# Substitutions in an antibody Fv against phosphoribosylpyrophosphate synthetase

Our target is phosphoribosylpyrophosphate synthetase from Bacteroidota, possibly just one domain of it.

Target sequence: MITYTTLSEAINDLTKRGYTENFNIESDCIVCADNKIRLKPDEFEIDEVYRFQEMSDLDNESILYAISSEVNKIKGLLVNAYGIYSDTATTELVRKLGQKDK

Starting antibody, heavy and light variable domains: VH: QVQLQESGPGLVKPSETLSVTCTVSGGSSNLDYQSWGWIRQPPGKGLEWIGSILVGINANYNPSLKSRVTISVDTSKNQFSLKLSSVTAADTAVYYCARIGTVSSEDNPLLMSQVVSHWGQGTLVTVSS VL: DIQMTQSPSTLSASVGDSVTITCRASQSISSLLAWYQQKPGKAPKLLIYKASTLLSGVPSRFSGSGSGTEFTLTISSLQPDDFATYYCQQGIYNSITFGQGTKLEIK

This is the structural model for those sequences.
Amino acid sequence: MITYTTLSEAINDLTKRGYTENFNIESDCIVCADNKIRLKPDEFEIDEVYRFQEMSDLDNESILYAISSEVNKIKGLLVNAYGIYSDTATTELVRKLGQKDK
Amino acid sequence: QVQLQESGPGLVKPSETLSVTCTVSGGSSNLDYQSWGWIRQPPGKGLEWIGSILVGINANYNPSLKSRVTISVDTSKNQFSLKLSSVTAADTAVYYCARIGTVSSEDNPLLMSQVVSHWGQGTLVTVSS
Amino acid sequence: DIQMTQSPSTLSASVGDSVTITCRASQSISSLLAWYQQKPGKAPKLLIYKASTLLSGVPSRFSGSGSGTEFTLTISSLQPDDFATYYCQQGIYNSITFGQGTKLEIK
Repeated sequence: MITYTTLSEAINDLTKRGYTENFNIESDCIVCADNKIRLKPDEFEIDEVYRFQEMSDLDNESILYAISSEVNKIKGLLVNAYGIYSDTATTELVRKLGQKDK
Repeated sequence: QVQLQESGPGLVKPSETLSVTCTVSGGSSNLDYQSWGWIRQPPGKGLEWIGSILVGINANYNPSLKSRVTISVDTSKNQFSLKLSSVTAADTAVYYCARIGTVSSEDNPLLMSQVVSHWGQGTLVTVSS
Repeated sequence: DIQMTQSPSTLSASVGDSVTITCRASQSISSLLAWYQQKPGKAPKLLIYKASTLLSGVPSRFSGSGSGTEFTLTISSLQPDDFATYYCQQGIYNSITFGQGTKLEIK
């Protein structure tokens, strides 16, 4: 079982594991920063989810999603340290990113 | 323990660009994938957030300032900088650099909030001819 | 944009008093509110986050409560060191907004 202690450790290892794109949230989709490919909620899968706390005197949290799309043949990371519910995100995208194992 | 120190010219002429640099030391001072920000306070007035950068990921800016603000990072020097263009007397303030923490709601862990966990000492920048 | 309104703007009190400062958000922020203390000539410092969680080293006479849109900071048994300006703050939706501040003065 793979475990990570820090956000940086996870990003570095997942990048080696093929998650090389960097995604951002825009309205009803996530968008690859470099090539501007847009993935709607039904066009990607969440392969792995990690949460981190990195400050001892304050709960400093981040969420890291490892995301793949078979249709677009891309894999990448979405980091949302400020929160998934942004003023640009739709309910469907928020629901997809908020689903949990079990 | 993280320490933050602002530096830069204390006087800027109107219409020019205000520039302040924050040097980060102490603790784990690697800037990558951590959040850093700028807050200002006009003399005798309240606090105004300028912007935050999650290094390597994204940046967010106060909408009222967004067109004039740039935050940049030099990880090799453990520094991040603020540039504010086209300044006027209204931009006279104490400028604080900060480390930004993120916390989540226990009821909805996807709902997160920025919190200013550490502040620099502040540096006064005066805009005057 | 979420607006934060503090009341009162200025509060006079004596050592030993208990005081309450109120912060109201223009829309729900869950329990994700922070409180800061600032003394003249100094940077602010974090006291409370998530409405009621005291940062390590903050005296237990400070307490916070609230959720949704209404929040309070209570300081019981005021000490001379507590006379300062207090700010509330929200930070959801990729922005940070502070209240206008409450100056707590010695009577």

Every structure and every binding outcome here was computed, not measured.

## Heavy G101S + heavy M112G

Residues are numbered straight along each chain, and each outcome comes after the old contacts, so there is time to guess. The first candidate changed two residues in CDR-H3. Heavy G101 only grazed the target's M55, L58 and N60. Heavy M112 was buried against S62, I63, N80 and G83, where a strand runs into a loop.

The pair was computed to be unfavorable, and the starting design remained the parent. S101 now rested on L58 and N60, but G112 was left with only marginal contact to Y82 and G83. Glycine has no side chain to cover that patch, which may be the cost, though the two substitutions were not separated.

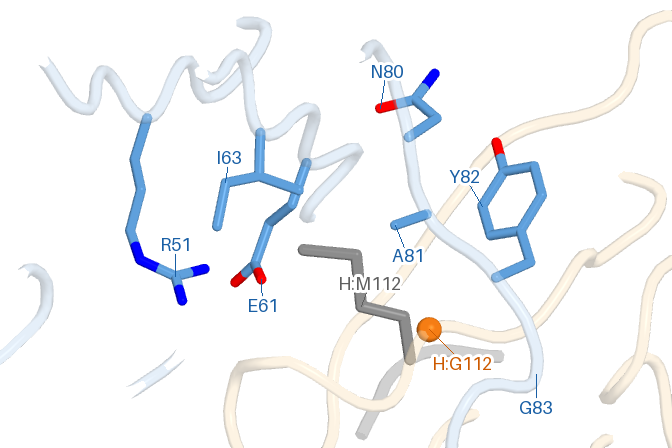
Heavy M112G, with the old side chain in gray, the new one in orange, and the target's R51, E61, I63, N80, A81, Y82 and G83 in blue. Each close-up shows one of several predicted models, with close polar atoms joined by dashes; a bond that most other predictions lack is treated as absent in the text.

## Heavy S35L + heavy A59T + heavy N108D

Heavy S35, in CDR-H1, hydrogen-bonded to the target's loop residue Y82. Heavy A59 in CDR-H2 and heavy N108 in CDR-H3 had no lasting contact with the target.

Predicted affinity stayed about level, so the parent was kept. L35 exchanged the hydrogen bond for hydrophobic contact with the same Y82. T59 still touched nothing, while D108 reached Y85, both hydrogen-bonding to it and packing against it. A tyrosine can accept polar or greasy neighbors, which may be why the exchange at 35 cost little.

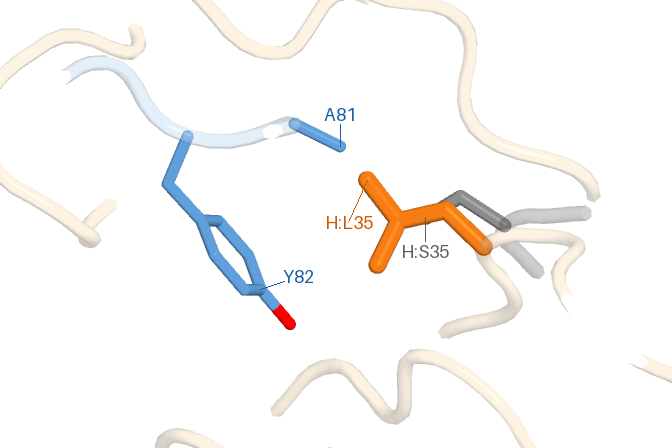
Heavy S35L beside the target's A81 and Y82.

## Heavy S35L + heavy T102V

Here S35L came back with a new partner. Heavy T102, in CDR-H3, made backbone hydrogen bonds to the target's N60 and E61, while its side chain bonded to the backbone of A81 and packed there.

Again there was no clear change in predicted affinity, and the parent stood. V102 kept both backbone bonds and leaned on E61 and A81, but lost the side-chain bond to A81. L35 packed against Y82 as before. Valine is close to threonine in size, so the fit probably survived even without the hydroxyl.

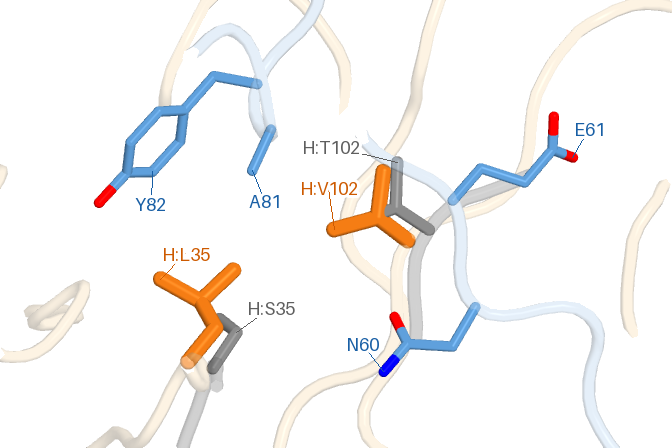
Heavy T102V and heavy S35L, with the target's N60, E61, A81 and Y82.

## Heavy I57A + heavy P109I + light Y93D

This candidate touched three loops. Heavy I57, in CDR-H2, packed against the target's strand residue V79. Heavy P109, in CDR-H3, made slight contact with R51 and I63. Light Y93, in CDR-L3, lay against Y85 and S86.

The prediction barely moved, and the parent was retained. A57 kept only a light touch on N22 and V79, and D93 only a light touch on Y82 and G83. In partial exchange, I109 packed against R51, and heavy L54 moved from Y82 to V79. Gains and losses may have offset each other, but the contacts do not settle it.

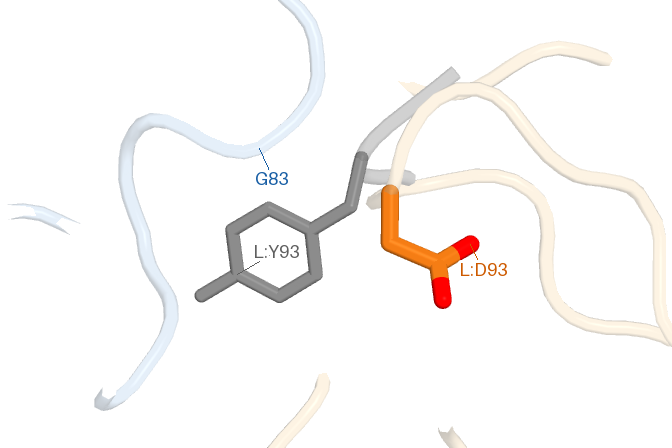
Light Y93D near the target's G83, with the old binder laid onto the new pose.

## Heavy Y33V + heavy I57V + light Y93Q

Heavy Y33, in CDR-H1, sat on a helix of the target, against L7, S8 and I11. Heavy I57 and light Y93 had the contacts just described: V79 for the first, Y85 and S86 for the second.

Predicted affinity was essentially unchanged, and the parent carried on. V33 still covered L7 and S8 but no longer I11. V57 held V79 and added a backbone hydrogen bond to N22, and Q93 kept S86 alone. Valine is a smaller hydrophobic side chain than either residue it replaced, and the surface seems to have tolerated the trim.

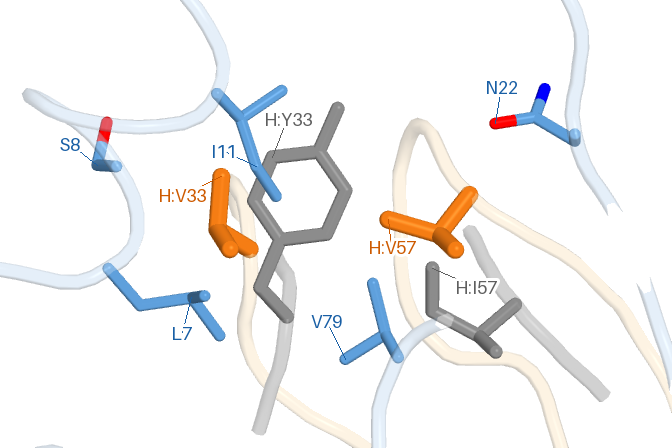
Heavy Y33V and heavy I57V, with the target's L7, S8, I11, N22 and V79.

## Heavy Y33H

Now a single substitution, so the outcome belongs to it alone. The parent's heavy Y33 still packed against L7, S8 and I11 on the target's helix.

Histidine at this position was computed to be favorable, and the candidate became the new parent. H33 stayed against S8 and I11 and gained a hydrogen bond to S8, giving up L7. Nearby, heavy I57 reached I11, and heavy T102 hydrogen-bonded to Y82. A smaller, more polar ring probably suits this spot, where a serine sits beside hydrophobic residues.

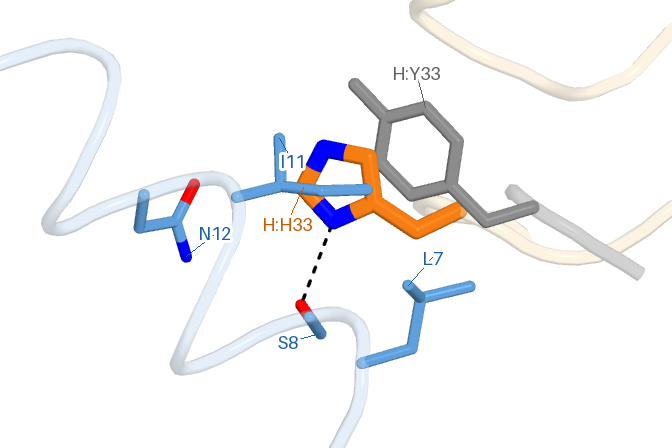
Heavy Y33H on the target's L7, S8, I11 and N12.

## Heavy Q34F + light Q27H + light N94M

All three parent residues were peripheral. Heavy Q34, in CDR-H1, brushed the target's E54. Light Q27, in CDR-L1, brushed D87, and light N94, in CDR-L3, brushed Y82.

Predicted affinity decreased sharply, and the parent was unchanged. The model could not place this candidate on the target with any confidence, so there are no new contacts to interpret, and nothing shows which of the three was responsible.

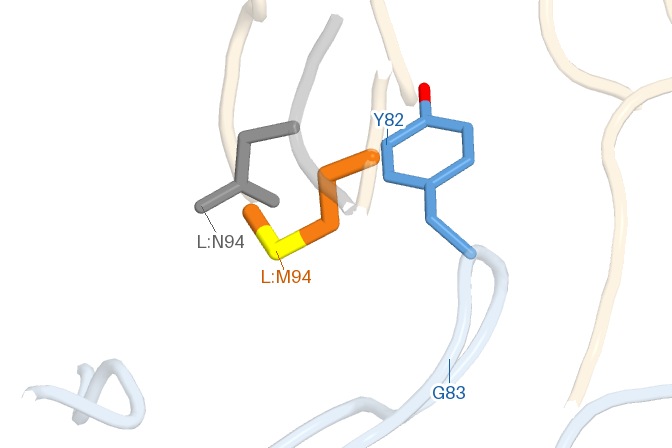
Light N94M, with the target's Y82 and G83.

## Heavy N108V + light L55W

In the current parent, heavy N108 both hydrogen-bonded to the target's Y85 and packed against it. Light L55, in CDR-L2, packed against L58, in a loop of the target.

The combination was computed to be unfavorable and was not carried forward. V108 kept its packing on Y85 without the hydrogen bond. W55 held L58 and added D57, so the larger side chain actually made more contact. A backbone hydrogen bond from heavy P109 to R51 also disappeared. These contacts do not clearly explain the drop.

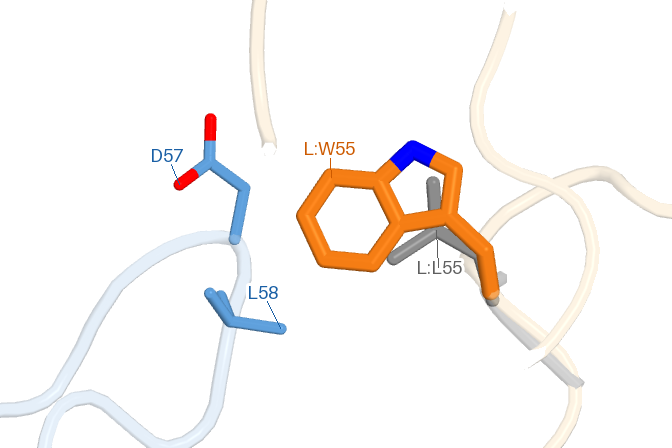
Light L55W against the target's D57 and L58.

## Heavy S104D + heavy L110N + light Y93F

Heavy S104, in CDR-H3, hydrogen-bonded to the target's E61 through both its backbone and its side chain. Heavy L110, in the same loop, filled a greasy surface made by I84, L97 and G98. Light Y93 packed against G83, Y85 and S86, with a side-chain hydrogen bond to the backbone of Y85.

A large fall in predicted affinity followed, and the parent stayed put. D104 placed a negative charge near the negative E61 and lost both hydrogen bonds. N110 found hydrogen bonds to R51 and Y65 but left the greasy surface. F93 kept G83 and Y85. Charge repulsion at 104 and lost hydrophobic cover at 110 are both plausible costs, and this candidate cannot divide the blame.

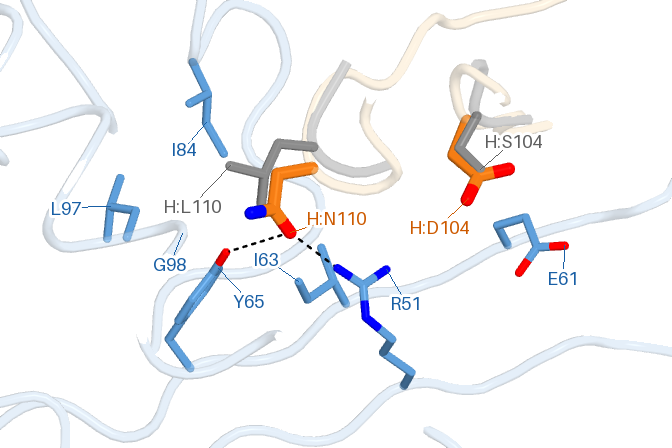
Heavy L110N and heavy S104D, with the target's R51, E61, I63, Y65, I84, L97 and G98.

## Heavy N108F + light G91D + light I92V

Position 108 returned, this time with phenylalanine. The parent's N108 hydrogen-bonded to and packed against the target's Y85. Light G91 and I92, in CDR-L3, had no lasting contact with the target.

Predicted affinity increased, and all three substitutions passed into the new parent. F108 packed against Y85 without the hydrogen bond. D91 and V92 still touched nothing, but light K50 gained a salt bridge with E61. An aromatic ring against a tyrosine is a reasonable explanation, though the light-chain changes came along and may have contributed.

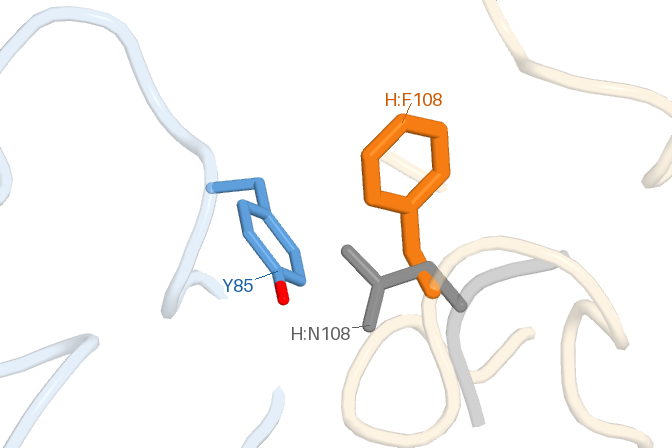
Heavy N108F facing the target's Y85.

## Heavy H33Y

This lone substitution restored the starting residue at heavy 33 in the improved background. The parent's H33 hydrogen-bonded to the target's S8 and packed against S8 and I11.

The reversal was computed to be unfavorable, so histidine stayed in the parent. Y33 still packed against S8 and I11, but the hydrogen bond to S8 was gone. Heavy F108 also lost its contact with Y85. The result agrees with the earlier Y33H, and the missing polar contact with S8 is the likely reason in both directions.

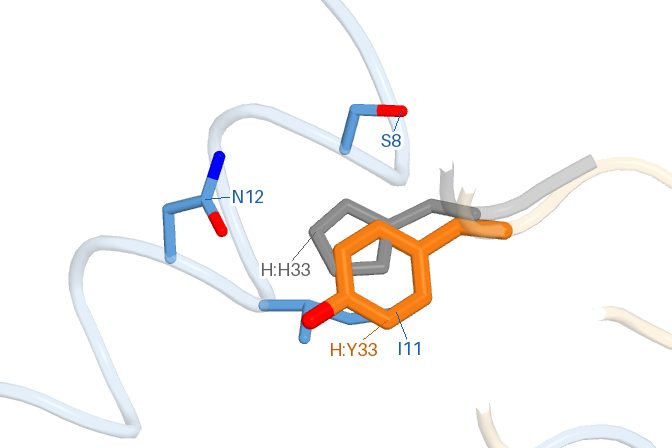
Heavy H33Y on the target's S8, I11 and N12.

## Light Y49N + light D91K

Light Y49, a framework residue, packed against the target's L58 and D59, and its side chain hydrogen-bonded to the backbone of D59. Light D91 had no lasting contact.

Predicted affinity decreased, and the parent was kept. N49 merely skimmed D59, while K91 now packed against Y82. The whole binder also settled differently on the target, and heavy T102 lost its backbone bond to N60. Asparagine is too small to replace tyrosine's broad contact, a likely part of the cost, but the shift and the second substitution blur the picture.

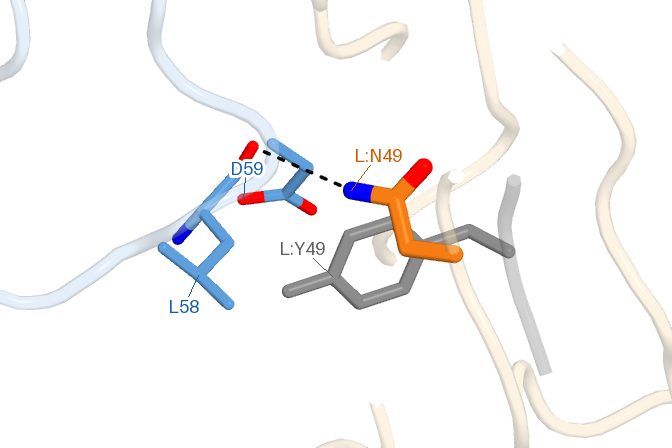
Light Y49N beside the target's L58 and D59.

## Heavy F108N + heavy M112K

Both residues lay in CDR-H3. Heavy F108 packed against the target's Y85, and heavy M112 covered E61, S62 and N80.

This pair was computed to be strongly unfavorable, and the parent survived intact. N108 lost lasting contact with the target. K112 touched I63 but brought its positive charge near the positive R51. Heavy S104's backbone bond to E61 and light K50's salt bridge with E61 vanished too. Repulsion at 112 and lost aromatic packing at 108 could each have contributed.

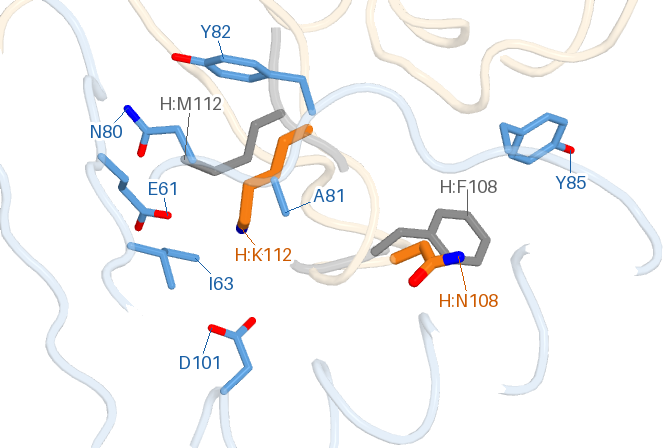
Heavy M112K and heavy F108N, with the target's E61, I63, N80, A81, Y82, Y85 and D101.

## Heavy G101H + light Y93N

Heavy G101 still only skimmed the target, at L58 and N60. Light Y93 packed against S86.

The pair was computed to be favorable, and both substitutions entered the parent. H101's side chain hydrogen-bonded to the backbone of L58 and D59 and packed against L58 and N60. N93 kept just a faint contact with G83 and S86. Light L46 and S56 also picked up L58 and D57. The new contacts at 101 are the likelier source of the gain, though Y93N was not tested apart.

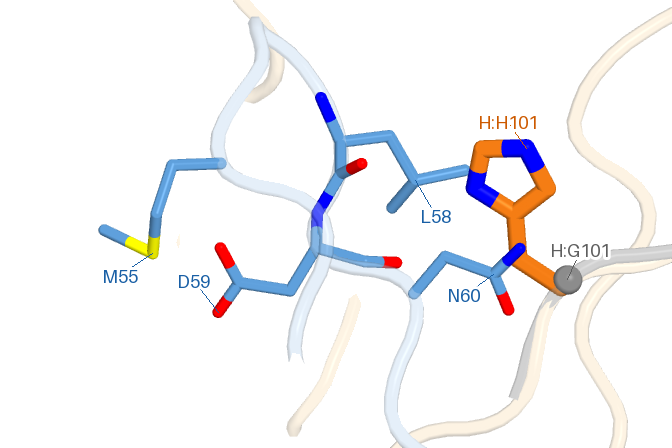
Heavy G101H, with the target's M55, L58, D59 and N60.

## Heavy L54P + heavy H101N + heavy T102E

Heavy L54, in CDR-H2, packed against the target's V79. H101 had the contacts just described. T102 held N60 and E61 through its backbone, and hydrogen-bonded to and packed against Y82.

Predicted affinity dropped by a large margin, and the parent was left alone. P54 lost V79. N101 kept its bond to the backbone of D59 but not the one to L58. E102 retained every listed contact of T102, so contacts alone do not condemn it, but a negative side chain near E61 is a likely penalty. The three effects remain tangled.

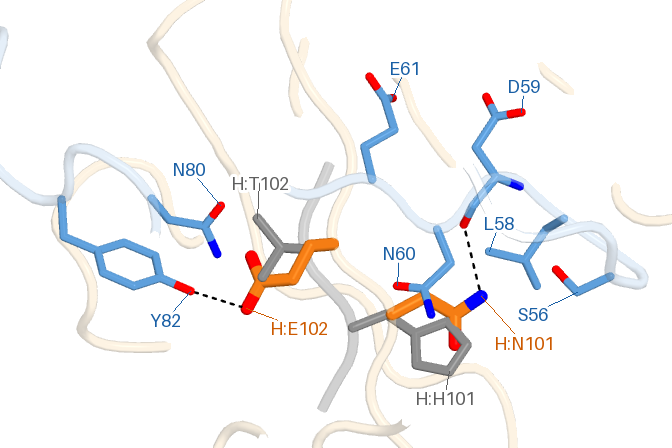
Heavy T102E and heavy H101N, with the target's S56, L58, D59, N60, E61, N80 and Y82.

## The overall best

The best design was therefore the parent that emerged from heavy G101H + light Y93N. Relative to the start it carried heavy Y33H, G101H and N108F, and light G91D, I92V and Y93N. Its predicted affinity was far higher than the starting design's, and its modelled interface was confident.

Final antibody, heavy and light variable domains: VH: QVQLQESGPGLVKPSETLSVTCTVSGGSSNLDHQSWGWIRQPPGKGLEWIGSILVGINANYNPSLKSRVTISVDTSKNQFSLKLSSVTAADTAVYYCARIHTVSSEDFPLLMSQVVSHWGQGTLVTVSS VL: DIQMTQSPSTLSASVGDSVTITCRASQSISSLLAWYQQKPGKAPKLLIYKASTLLSGVPSRFSGSGSGTEFTLTISSLQPDDFATYYCQQDVNNSITFGQGTKLEIK

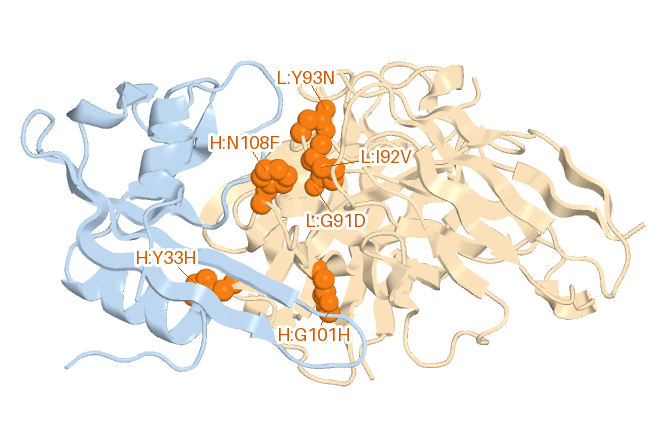
The whole final complex, with the target in pale blue, the binder in pale orange, and the side chains that differ from the start as orange spheres.

## What this target wants from a binder

The clearest lesson is at heavy 33. The predictions favor histidine over tyrosine there, tested alone in both directions, with a hydrogen bond to the target's S8 as the likely reason.

Most of the interface runs through CDR-H3, and there the lessons are less certain because substitutions came together. At 101, the predictions favor a side chain that can reach the backbone of L58 and D59, as histidine did. At 102, threonine or valine was accepted, while glutamate appeared in a candidate that fell sharply. At 104, serine suits E61, and an acid there is best avoided. At 108, an aromatic ring on Y85 looks best. At 110 and 112, the predictions favor large hydrophobic side chains: asparagine at 110, and glycine or lysine at 112, all appeared in losing candidates.

On the light chain, Y49 is worth keeping for L58 and D59, and K50 offers a positive charge to the acidic D59 and E61.

Some positions look forgiving. Heavy 35 accepted serine or leucine against Y82, heavy 57 accepted smaller hydrophobic residues, and light 93 did not need its tyrosine.

In short, the predictions favor greasy cover over I63, I84 and L97, an aromatic partner for Y85, and polar reach to S8 and the L58–D59 backbone. They warn against negative charge near E61 and positive charge near R51.